Changing a nanobody against an Alphaproteobacteria toxin

The target, a toxin from Alphaproteobacteria: MAEYRLSERTRADLIDIYDFTESRFGKYQAEAYYAGLIRSFGLLADFPLIGQQVDELAAGYRRFRFQSHLIFYTVQPDHVEIRAILHGAQDIRPQLFD

The starting nanobody, numbered sequentially along its chain: QVQLVESGGRLVQTGGSLRLSCAASGDTSSIDFMGWFRQAPGKEREFVAAIDLDDGTTYYADSVAGRFTISRDNAKNTVALQMNSLKPEDTAIYYCAARTVDRSGYRYKYWGQGTQVTVSS

Modelled complex:
């Protein structure tokens, strides 16, 4: 079974997304959204090429949209590394990945 | 086990349309994701379009968004790719892919043999 791994930044992003979603939309929506993000990581592990290449933002990075968020990841020899989860409405610039 | 068979690839002119089909057989009840990838000579395989069979969500590569449409036929365990406004850069072998998830949560990937699409000037 193909693997994914979460960076420390991604773990922090997940917490922030859950807390925001819960405060704004309630616990059921936060749990469902979180489950959808986890399911997306499995998809990226199984089909690493599904995300768009975004080398102009950071070398080797790919981007995959889940609802209001963009999942950024890199393909490694034996897994995908989930690097960040950013809201699609924000101004995403290369400096965010330094 | 799941078997995937693509069909519909052929030669078409720039600006034309084409519909690809992917039929799944075998243990199809556990398929939760189906999609299309393509590979042109000398290039890496790239994502084209996919559909989440649980909730119906569709995904498209930026290069095909607005021109291609993925759909499913529940009665036939098939997905189709409607390709409009075709360009020479769409020339490739198109591969169907599927994922299954078993009761333990283990995931399996399946690929079809491919169908050739050629878009002429």
């Amino acid at each position: 079974m193909a693997e994914y791994r979460l960076s420390e930044r991604t773990r922090a992003d997940l917490i922030d997304i859950y807390d925001f979603t819960e405060s704004r939309f309630g616990k059921y929506q936060a749990e469902a959204y979180y489950a959808g993000l986890i399911r997306s990581f499995g998809l990226l592990a199984d089909f690493p090429l599904i995300g768009q290449q975004v080398d102009e933002l950071a070398a080797g990075y790919r981007r995959f949209r889940f609802q209001s968020h963009l999942i950024f990841y890199t393909v490694q020899p034996d897994h995908v590394e989930i690097r960040a989860i950013l809201h699609g409405a924000q101004d995403i610039r290369p400096q965010l990945f330094d | 086990q799941v078997q995937l068979v693509e069909s519909g690839g052929r030669l078409v002119q720039t600006g034309g349309s084409l519909r690809l089909s992917c039929a799944a057989s075998g243990d199809t009840s556990s398929i939760d994701f189906m999609g299309w990838f393509r590979q042109a000579p000398g290039k890496e395989r790239e994502f084209v379009a996919a559909i989440d069979l649980d909730d119906g969500t569709t995904y498209y590569a930026d290069s095909v968004a607005g021109r291609f449409t993925i759909s499913r036929d529940n009665a036939k365990n098939t997905v189709a790719l409607q390709m409009n406004s075709l360009k020479p850069e769409d020339t490739a072998i198109y591969y169907c892919a599927a994922r299954t998830v078993d009761r333990s949560g283990y995931r399996y990937k399946y690929w079809g043999q491919g169908t050739q699409v050629t878009v002429s000037s």

Nothing here is measured in a laboratory; all structures and effects on binding are computed predictions.

1. Q: Is the p.Phe33Val, p.Asp54Glu, p.Tyr59Gln mutant an improvement over the starting design, our first incumbent? In the binder's CDR1, Phe33 rests against target Leu43, Phe47 and Ile50; in CDR2, Asp54 forms a salt bridge with target Arg39 and Tyr59 touches target Phe64. A: No, it is predicted to be a large step backward, with no reliable binding pose. Losing both aromatic rings may remove too much hydrophobic contact.

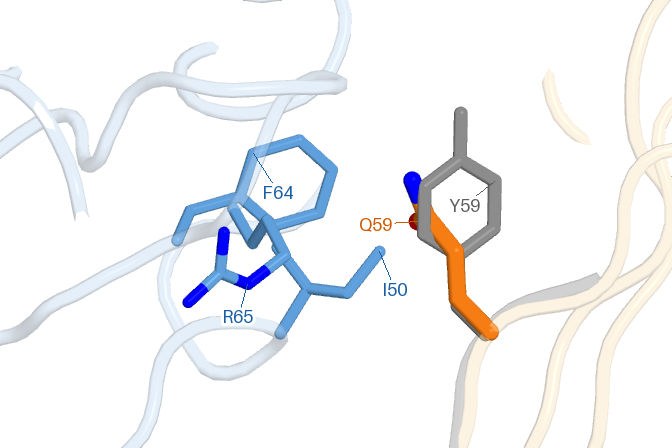
Binder p.Tyr59Gln, overlaid on the incumbent's pose, with the old side chain gray, the new orange, and target Ile50, Phe64 and Arg65 blue. Dashes in these pictures mark polar contacts in a single prediction; only those that persist from model to model count as bonds in the text.

2. Q: Does the p.Tyr106Arg mutant bind more tightly than the incumbent? Tyr106, in CDR3, lies against target Met1 and hydrogen-bonds to its backbone. A: No, predicted binding is about as tight, so the incumbent stays. Arginine still touches Met1 but drops the hydrogen bond, which suggests that bond matters little.

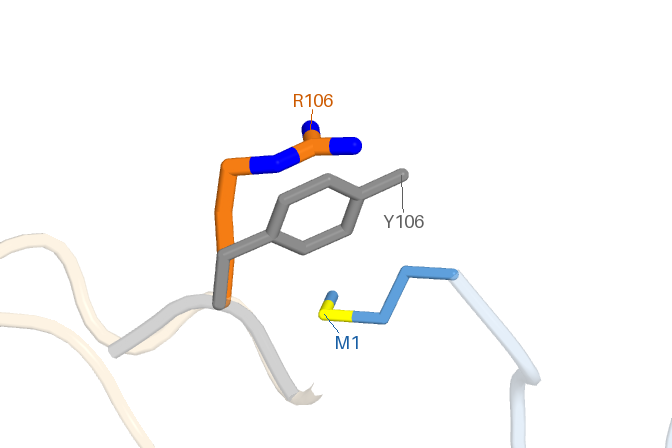
Binder p.Tyr106Arg beside target Met1.

3. Q: How would p.Ala98Tyr, p.Arg107Lys and p.Lys109Ala in CDR3 alter engagement? Ala98 only grazes target Phe47. Arg107 contacts target Met1, Ala2 and Gly42 and salt-bridges Asp46, while Lys109 hydrogen-bonds to the target's Asp46 backbone and leans on its Phe47. A: Predicted engagement weakens sharply, and no dependable pose emerges. Lost contacts around Asp46 or crowding by the tyrosine could be responsible.

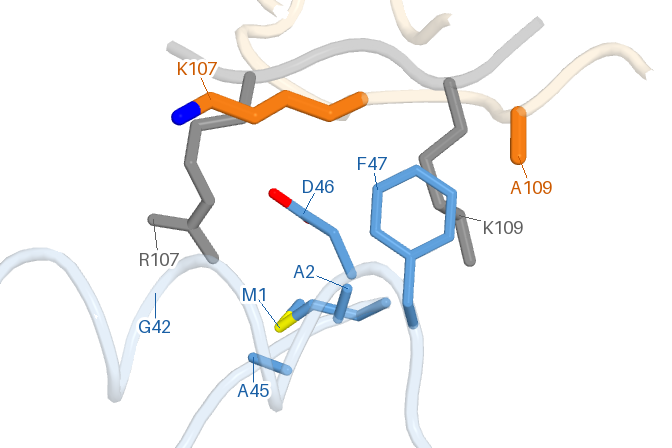
Binder p.Arg107Lys and p.Lys109Ala near target Met1, Asp46 and Phe47.

4. Q: Would p.Asp54Asn with p.Arg99Leu help or hurt? Binder Asp54 pairs with target Arg39. CDR3's Arg99 salt-bridges target Asp46 and touches Leu43 and Phe47, but sits close to the like charge of Arg39. A: They are predicted to hurt badly, leaving the binder's placement uncertain. Removing charged partners for both Arg39 and Asp46 may cost more than easing the repulsion gains.

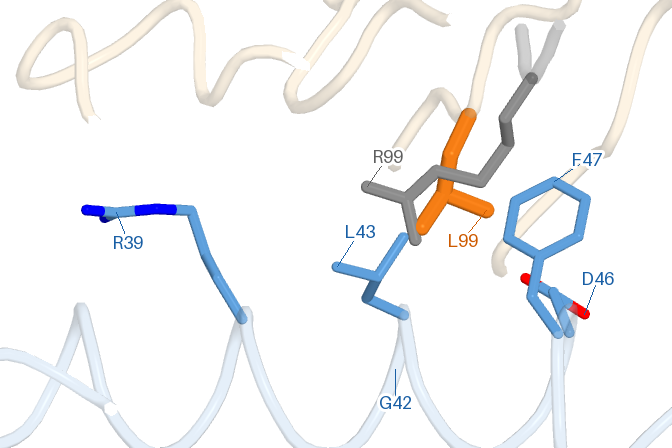
Binder p.Arg99Leu among target Arg39, Leu43, Asp46 and Phe47.

5. Q: Does the p.Asp52Lys mutant bind less well than the incumbent? Asp52, in CDR2, makes a salt bridge to target Arg39. A: No, it is predicted to bind about as well, and is not adopted. Lys52 finds no lasting contact, and binder Tyr106 loses its hydrogen bond to target Met1. The bridge seems dispensable, perhaps because binder Asp32 and Asp54 also pair with Arg39.

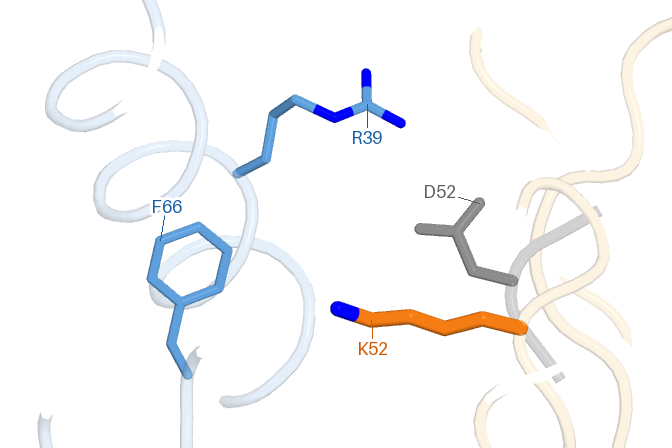
Binder p.Asp52Lys near target Arg39 and Phe66.

6. Q: Is the p.Phe33Gly, p.Tyr59Gly mutant an improvement? These binder rings cover target Leu43, Phe47, Ile50 and Phe64. A: No, the prediction is a major setback, without a trustworthy pose. Glycine has no side chain to cover this hydrophobic surface and may also loosen the binder's backbone.

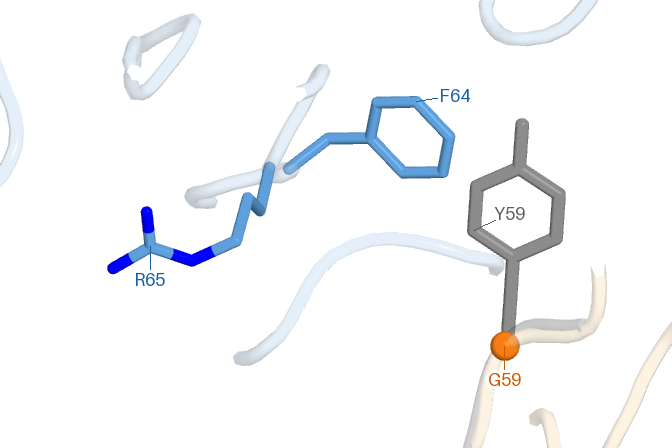
Binder p.Tyr59Gly, overlaid on the incumbent's pose, by target Phe64 and Arg65.

7. Q: Do p.Phe33Gly, p.Tyr59Phe and p.Arg107Glu tighten binding? Binder Phe33 meets the target's Leu43 patch, Tyr59 its Phe64, and Arg107 its Asp46. A: No, modelled binding is far looser, and the complex cannot be placed with confidence. Glutamate would bring a negative charge toward Asp46, plausibly compounding the loss of the Phe33 ring.

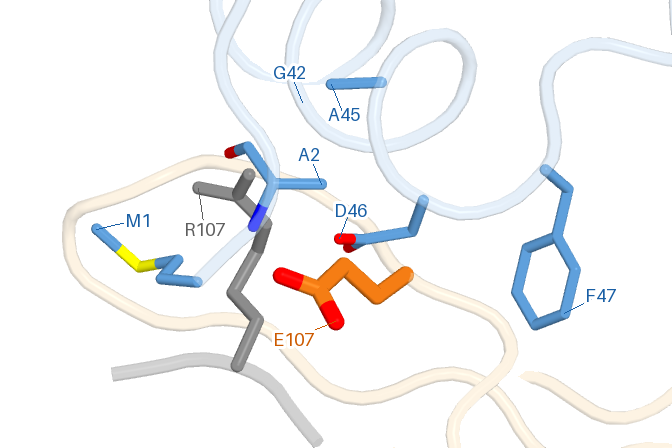
Binder p.Arg107Glu, overlaid on the incumbent's pose, near target Met1, Gly42 and Asp46.

8. Q: What would p.Phe33Ser, p.Asp54Ser and p.Arg99Lys do to engagement? Binder Phe33 and Arg99 both touch target Leu43 and Phe47, while Asp54 and Arg99 bridge to target Arg39 and Asp46 respectively. A: They greatly weaken it in the prediction, and no convincing pose appears. Lysine keeps its predecessor's charge, but the small polar serines probably replace neither a hydrophobic ring nor a salt bridge.

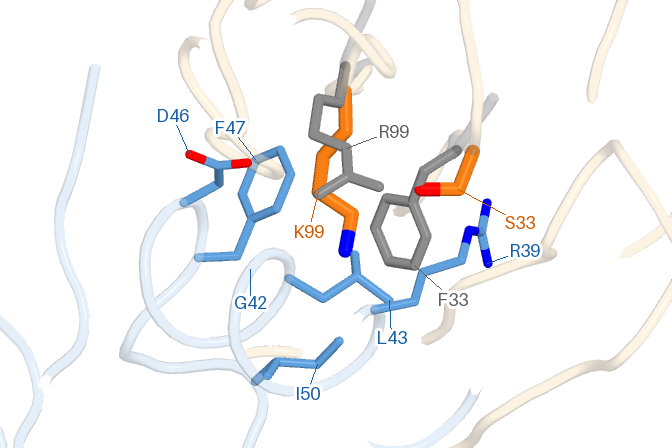
Binder p.Arg99Lys and p.Phe33Ser, overlaid on the incumbent's pose, with target Leu43, Asp46, Phe47 and Ile50.

9. Q: Would p.Tyr59Trp with p.Tyr108Arg help or hurt? Binder Tyr59 rests on target Phe64; CDR3's Tyr108 has no consistent target contact. A: They are predicted to help, and this mutant becomes the incumbent. Trp59 still rests on Phe64, and Arg108 gains no steady partner. The larger ring may bury more hydrophobic surface, although neither change is tested alone.

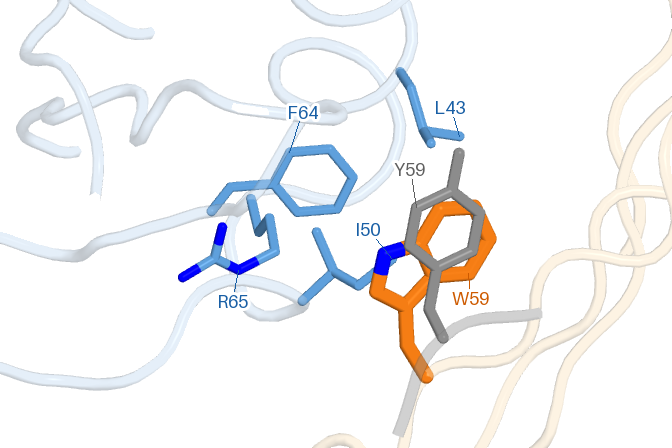
Binder p.Tyr59Trp with target Leu43, Ile50, Phe64 and Arg65.

10. Q: Does the p.Asp52Gly mutant bind less well than the new incumbent? Binder Asp52 pairs with target Arg39. A: Yes, far less well, according to the prediction. Gly52 hardly reaches Arg39 and the binder shifts. Its Asp55 picks up Arg39 and its Phe47 meets target Phe64, but its Asp32, Phe33 and Asp62 lose their links to target Arg39, Ile50 and Gln52 respectively. Since lysine is tolerated here in the starting design, glycine's flexibility may matter more than the lost charge.

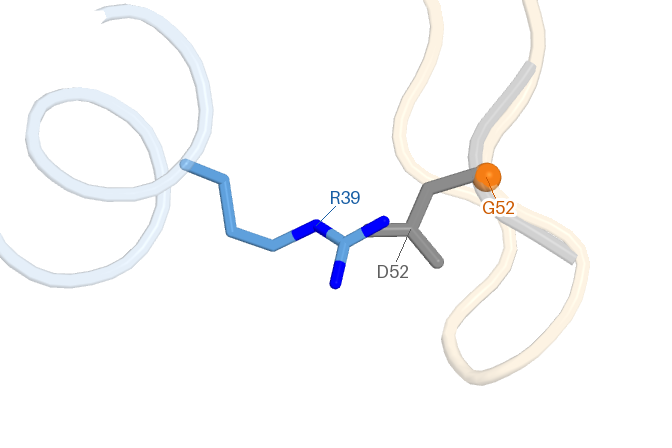
Binder p.Asp52Gly beside target Arg39, with the incumbent overlaid on the new pose.

11. Q: Is the p.Asp54Gln, p.Arg99Lys, p.Tyr106Pro mutant an improvement? The original binder residues engage target Arg39, Asp46 and Met1 respectively. A: No, it is a long step backward in predicted binding. Gln54 and Pro106 hold no steady contacts, and Lys99 keeps the Asp46 bridge but leaves target Leu43 and Phe47. The binder shifts, trading other contacts as in mutant 10; the thinner interface probably explains the decline.

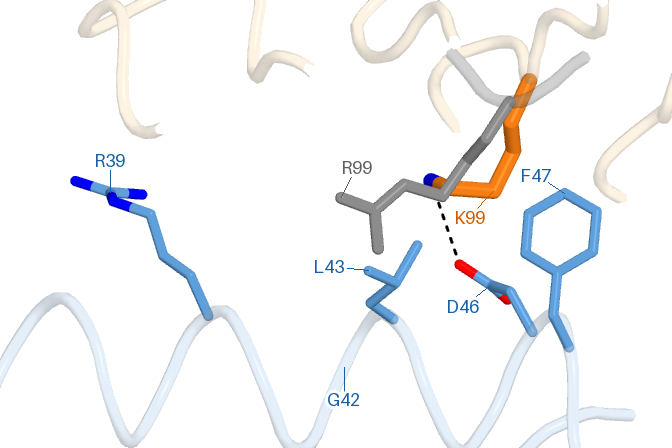
Binder p.Arg99Lys among target Arg39, Leu43, Asp46 and Phe47.

12. Q: Does the p.Asp52Gly, p.Thr57Tyr, p.Arg99Leu mutant bind more tightly? Binder Asp52 and Arg99 bridge to target Arg39 and Asp46, while CDR2's Thr57 has no regular partner. A: Yes, predicted binding is tighter, and all three changes enter the incumbent. Tyr57 lies along target Ala35, Gly36, Arg39 and Phe66 and hydrogen-bonds to the Ala32 backbone. Leu99 touches target Asp46 and Phe47, and Gly52 just brushes Arg39. As the pose shifts, binder Asp54 loses its bridge and Phe33 swaps target Phe47 and Ile50 for Arg39. Tyrosine's fit against small helix residues may compensate for changes that fare poorly in mutants 4 and 10, but its contribution is not isolated.

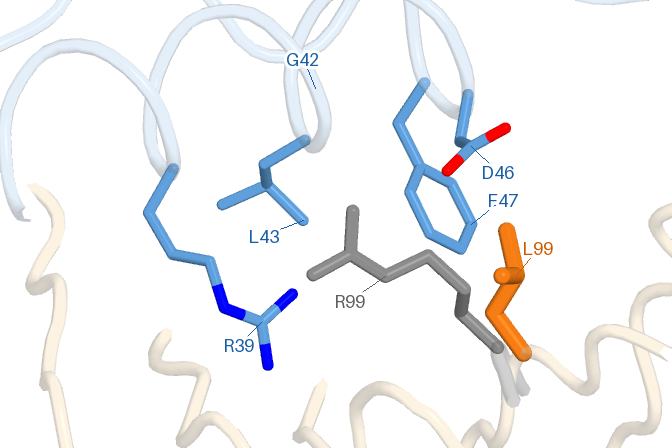
Binder p.Arg99Leu with target Arg39, Leu43, Asp46 and Phe47.

13. Q: How would p.Asp55Glu and p.Tyr57Gly affect engagement? CDR2's Asp55 now salt-bridges target Arg39, and Tyr57 lines the same helix. A: Computed engagement falls steeply, with no reliable pose. Glutamate preserves the charge, so the missing ring is the likelier cause, though the longer acid could also fit poorly.

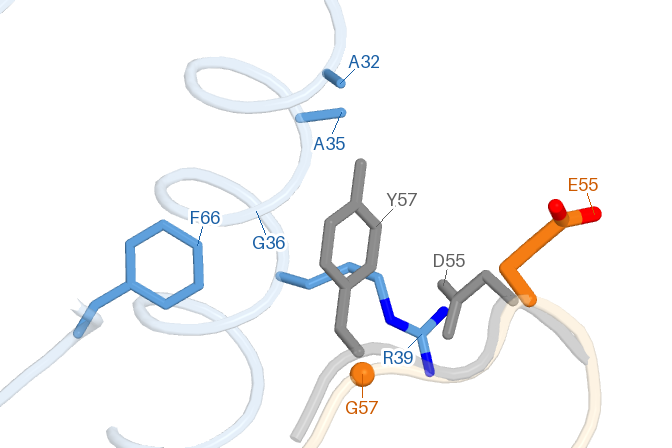
Binder p.Tyr57Gly and p.Asp55Glu near target Ala32, Gly36, Arg39 and Phe66.

14. Q: Would p.Trp59Ile help or hurt? Binder Trp59 now nestles among target Arg39, Ser40, Leu43, Phe64 and Phe66, hydrogen-bonding to Ser40. A: It is predicted to hurt severely, leaving the pose in doubt. Hydrophobicity alone seems insufficient: isoleucine lacks both the broad ring and its hydrogen-bond donor.

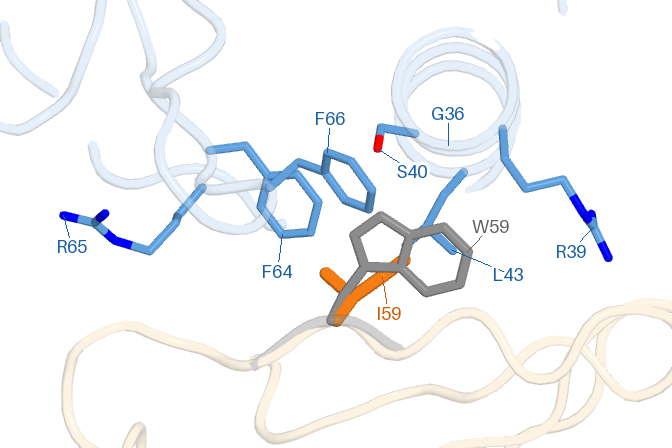
Binder p.Trp59Ile, overlaid on the incumbent's pose, among target Ser40, Leu43, Phe64 and Phe66.

15. Q: Does the p.Tyr57Thr, p.Trp59Tyr mutant bind less well? Binder Tyr57 and Trp59 together span the target's helix from Ala32 to Leu43 and its neighbouring strand. A: Yes, predicted binding is much poorer, and no clear pose forms. Both starting residues return, but they may offer too little contact now that binder Asp52 and Arg99 are gone.

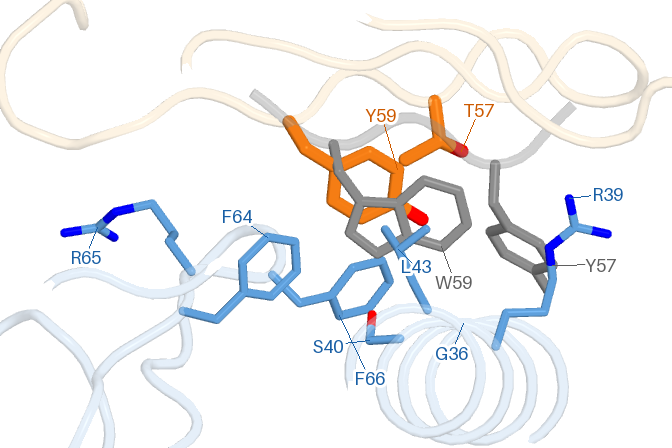
Binder p.Trp59Tyr and p.Tyr57Thr with target Gly36, Arg39, Ser40 and Phe64.

16. Q: Is the p.Tyr57Arg, p.Arg107Met, p.Lys109Phe mutant an improvement? Binder Tyr57 lies against target Arg39, Arg107 bridges to target Asp46, and Lys109 contacts the target's Asp46 backbone and Phe47. A: No, it is predicted to be far worse, with no credible placement. Arg57 could repel Arg39, while methionine cannot pair with the charge of Asp46.

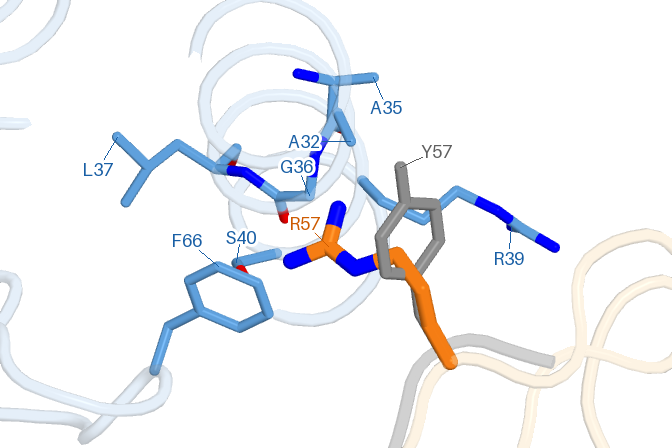
Binder p.Tyr57Arg, overlaid on the incumbent's pose, near target Ala32, Gly36, Arg39 and Phe66.

17. Q: Does the p.Phe33Leu mutant bind more tightly? Binder Phe33 now touches target Arg39 and Leu43. A: Yes, it is predicted to bind more tightly and becomes the incumbent. Leu33 touches only Leu43, binder Leu99 leaves target Phe47, and binder Asp32 no longer sits close to target Asp46. A smaller hydrophobic side chain may suit the shifted pose and ease the repulsion between those acids.

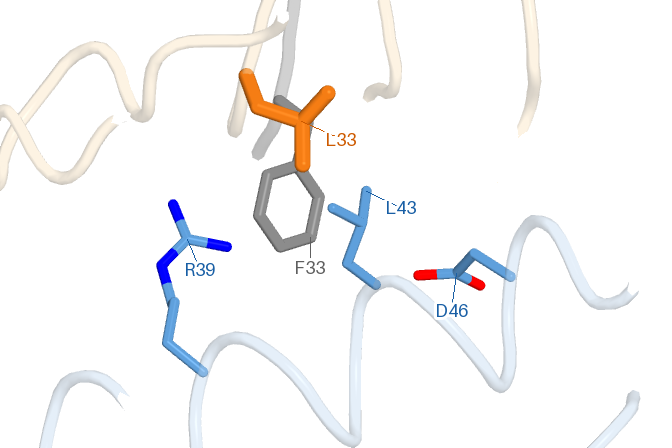
Binder p.Phe33Leu beside target Arg39, Leu43 and Asp46.

18. Q: How would p.Tyr57Ile, p.Arg107Asn and p.Lys109Arg alter engagement? Binder Tyr57 lines the target helix, Arg107 touches target Met1 and salt-bridges Asp46, and Lys109 holds the target's Asp46 backbone and Phe47. A: Predicted engagement is much weaker. Ile57 reaches only target Arg39, Asn107 leaves Met1 and trades the salt bridge for a hydrogen bond, and Arg109 preserves lysine's contacts. The losses at 57 and 107 are the likely causes.

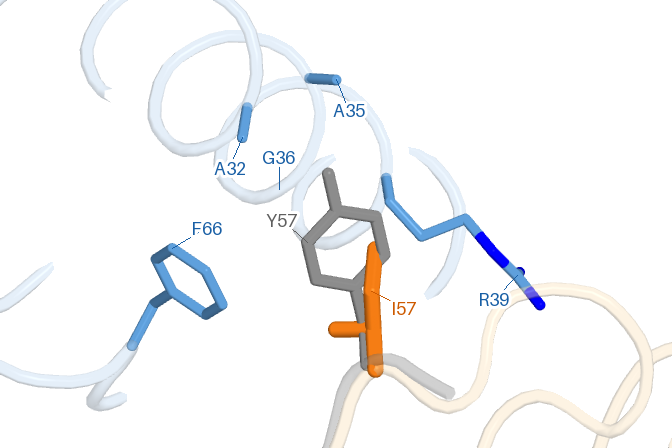
Binder p.Tyr57Ile with target Ala32, Ala35, Gly36, Arg39 and Phe66.

The best design overall is mutant 17, predicted to bind far better than the start and in a confidently modelled pose. It carries p.Phe33Leu, p.Asp52Gly, p.Thr57Tyr, p.Tyr59Trp, p.Arg99Leu and p.Tyr108Arg.

Its sequence: QVQLVESGGRLVQTGGSLRLSCAASGDTSSIDLMGWFRQAPGKEREFVAAIGLDDGYTWYADSVAGRFTISRDNAKNTVALQMNSLKPEDTAIYYCAALTVDRSGYRRKYWGQGTQVTVSS

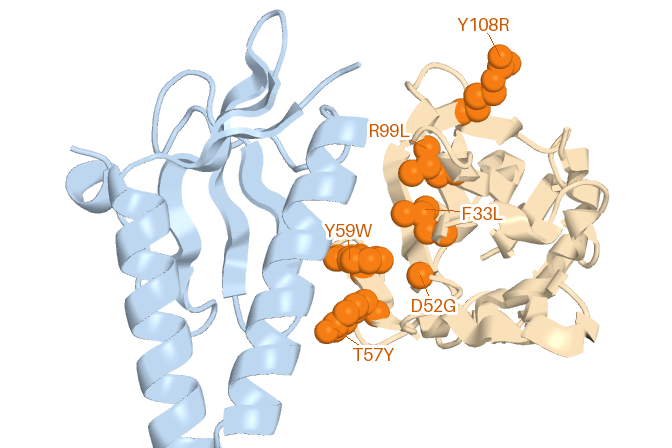
The final complex, with the target pale blue, the binder pale orange and side chains that differ from the start as orange spheres.

Against this target, the predictions favor large aromatic side chains that can also hydrogen-bond in CDR2: Tyr57 along the target's helix at Ala32 to Arg39, and Trp59 between its Ser40, Leu43, Phe64 and Phe66. They favor a hydrophobic residue at binder position 33, leucine in the final pose, against target Leu43. Framework Phe37, Phe47 and Trp111 cover target Phe47, Ile50 and Phe64.

Around this core, the favored design matches charges: binder Asp32 and Asp55 with target Arg39, binder Asp62 with target Arg63 and Arg65, and binder Arg107 with target Asp46, whose backbone binder Lys109 holds. The predictions argue against shrinking Trp59 and, on the evidence of combined changes, against removing the ring at 57, the positive charge at 107 or most of the side chain at 33. Gly52 and Leu99 are favored only together and alongside Tyr57 and Trp59, so they should not be assumed to help elsewhere.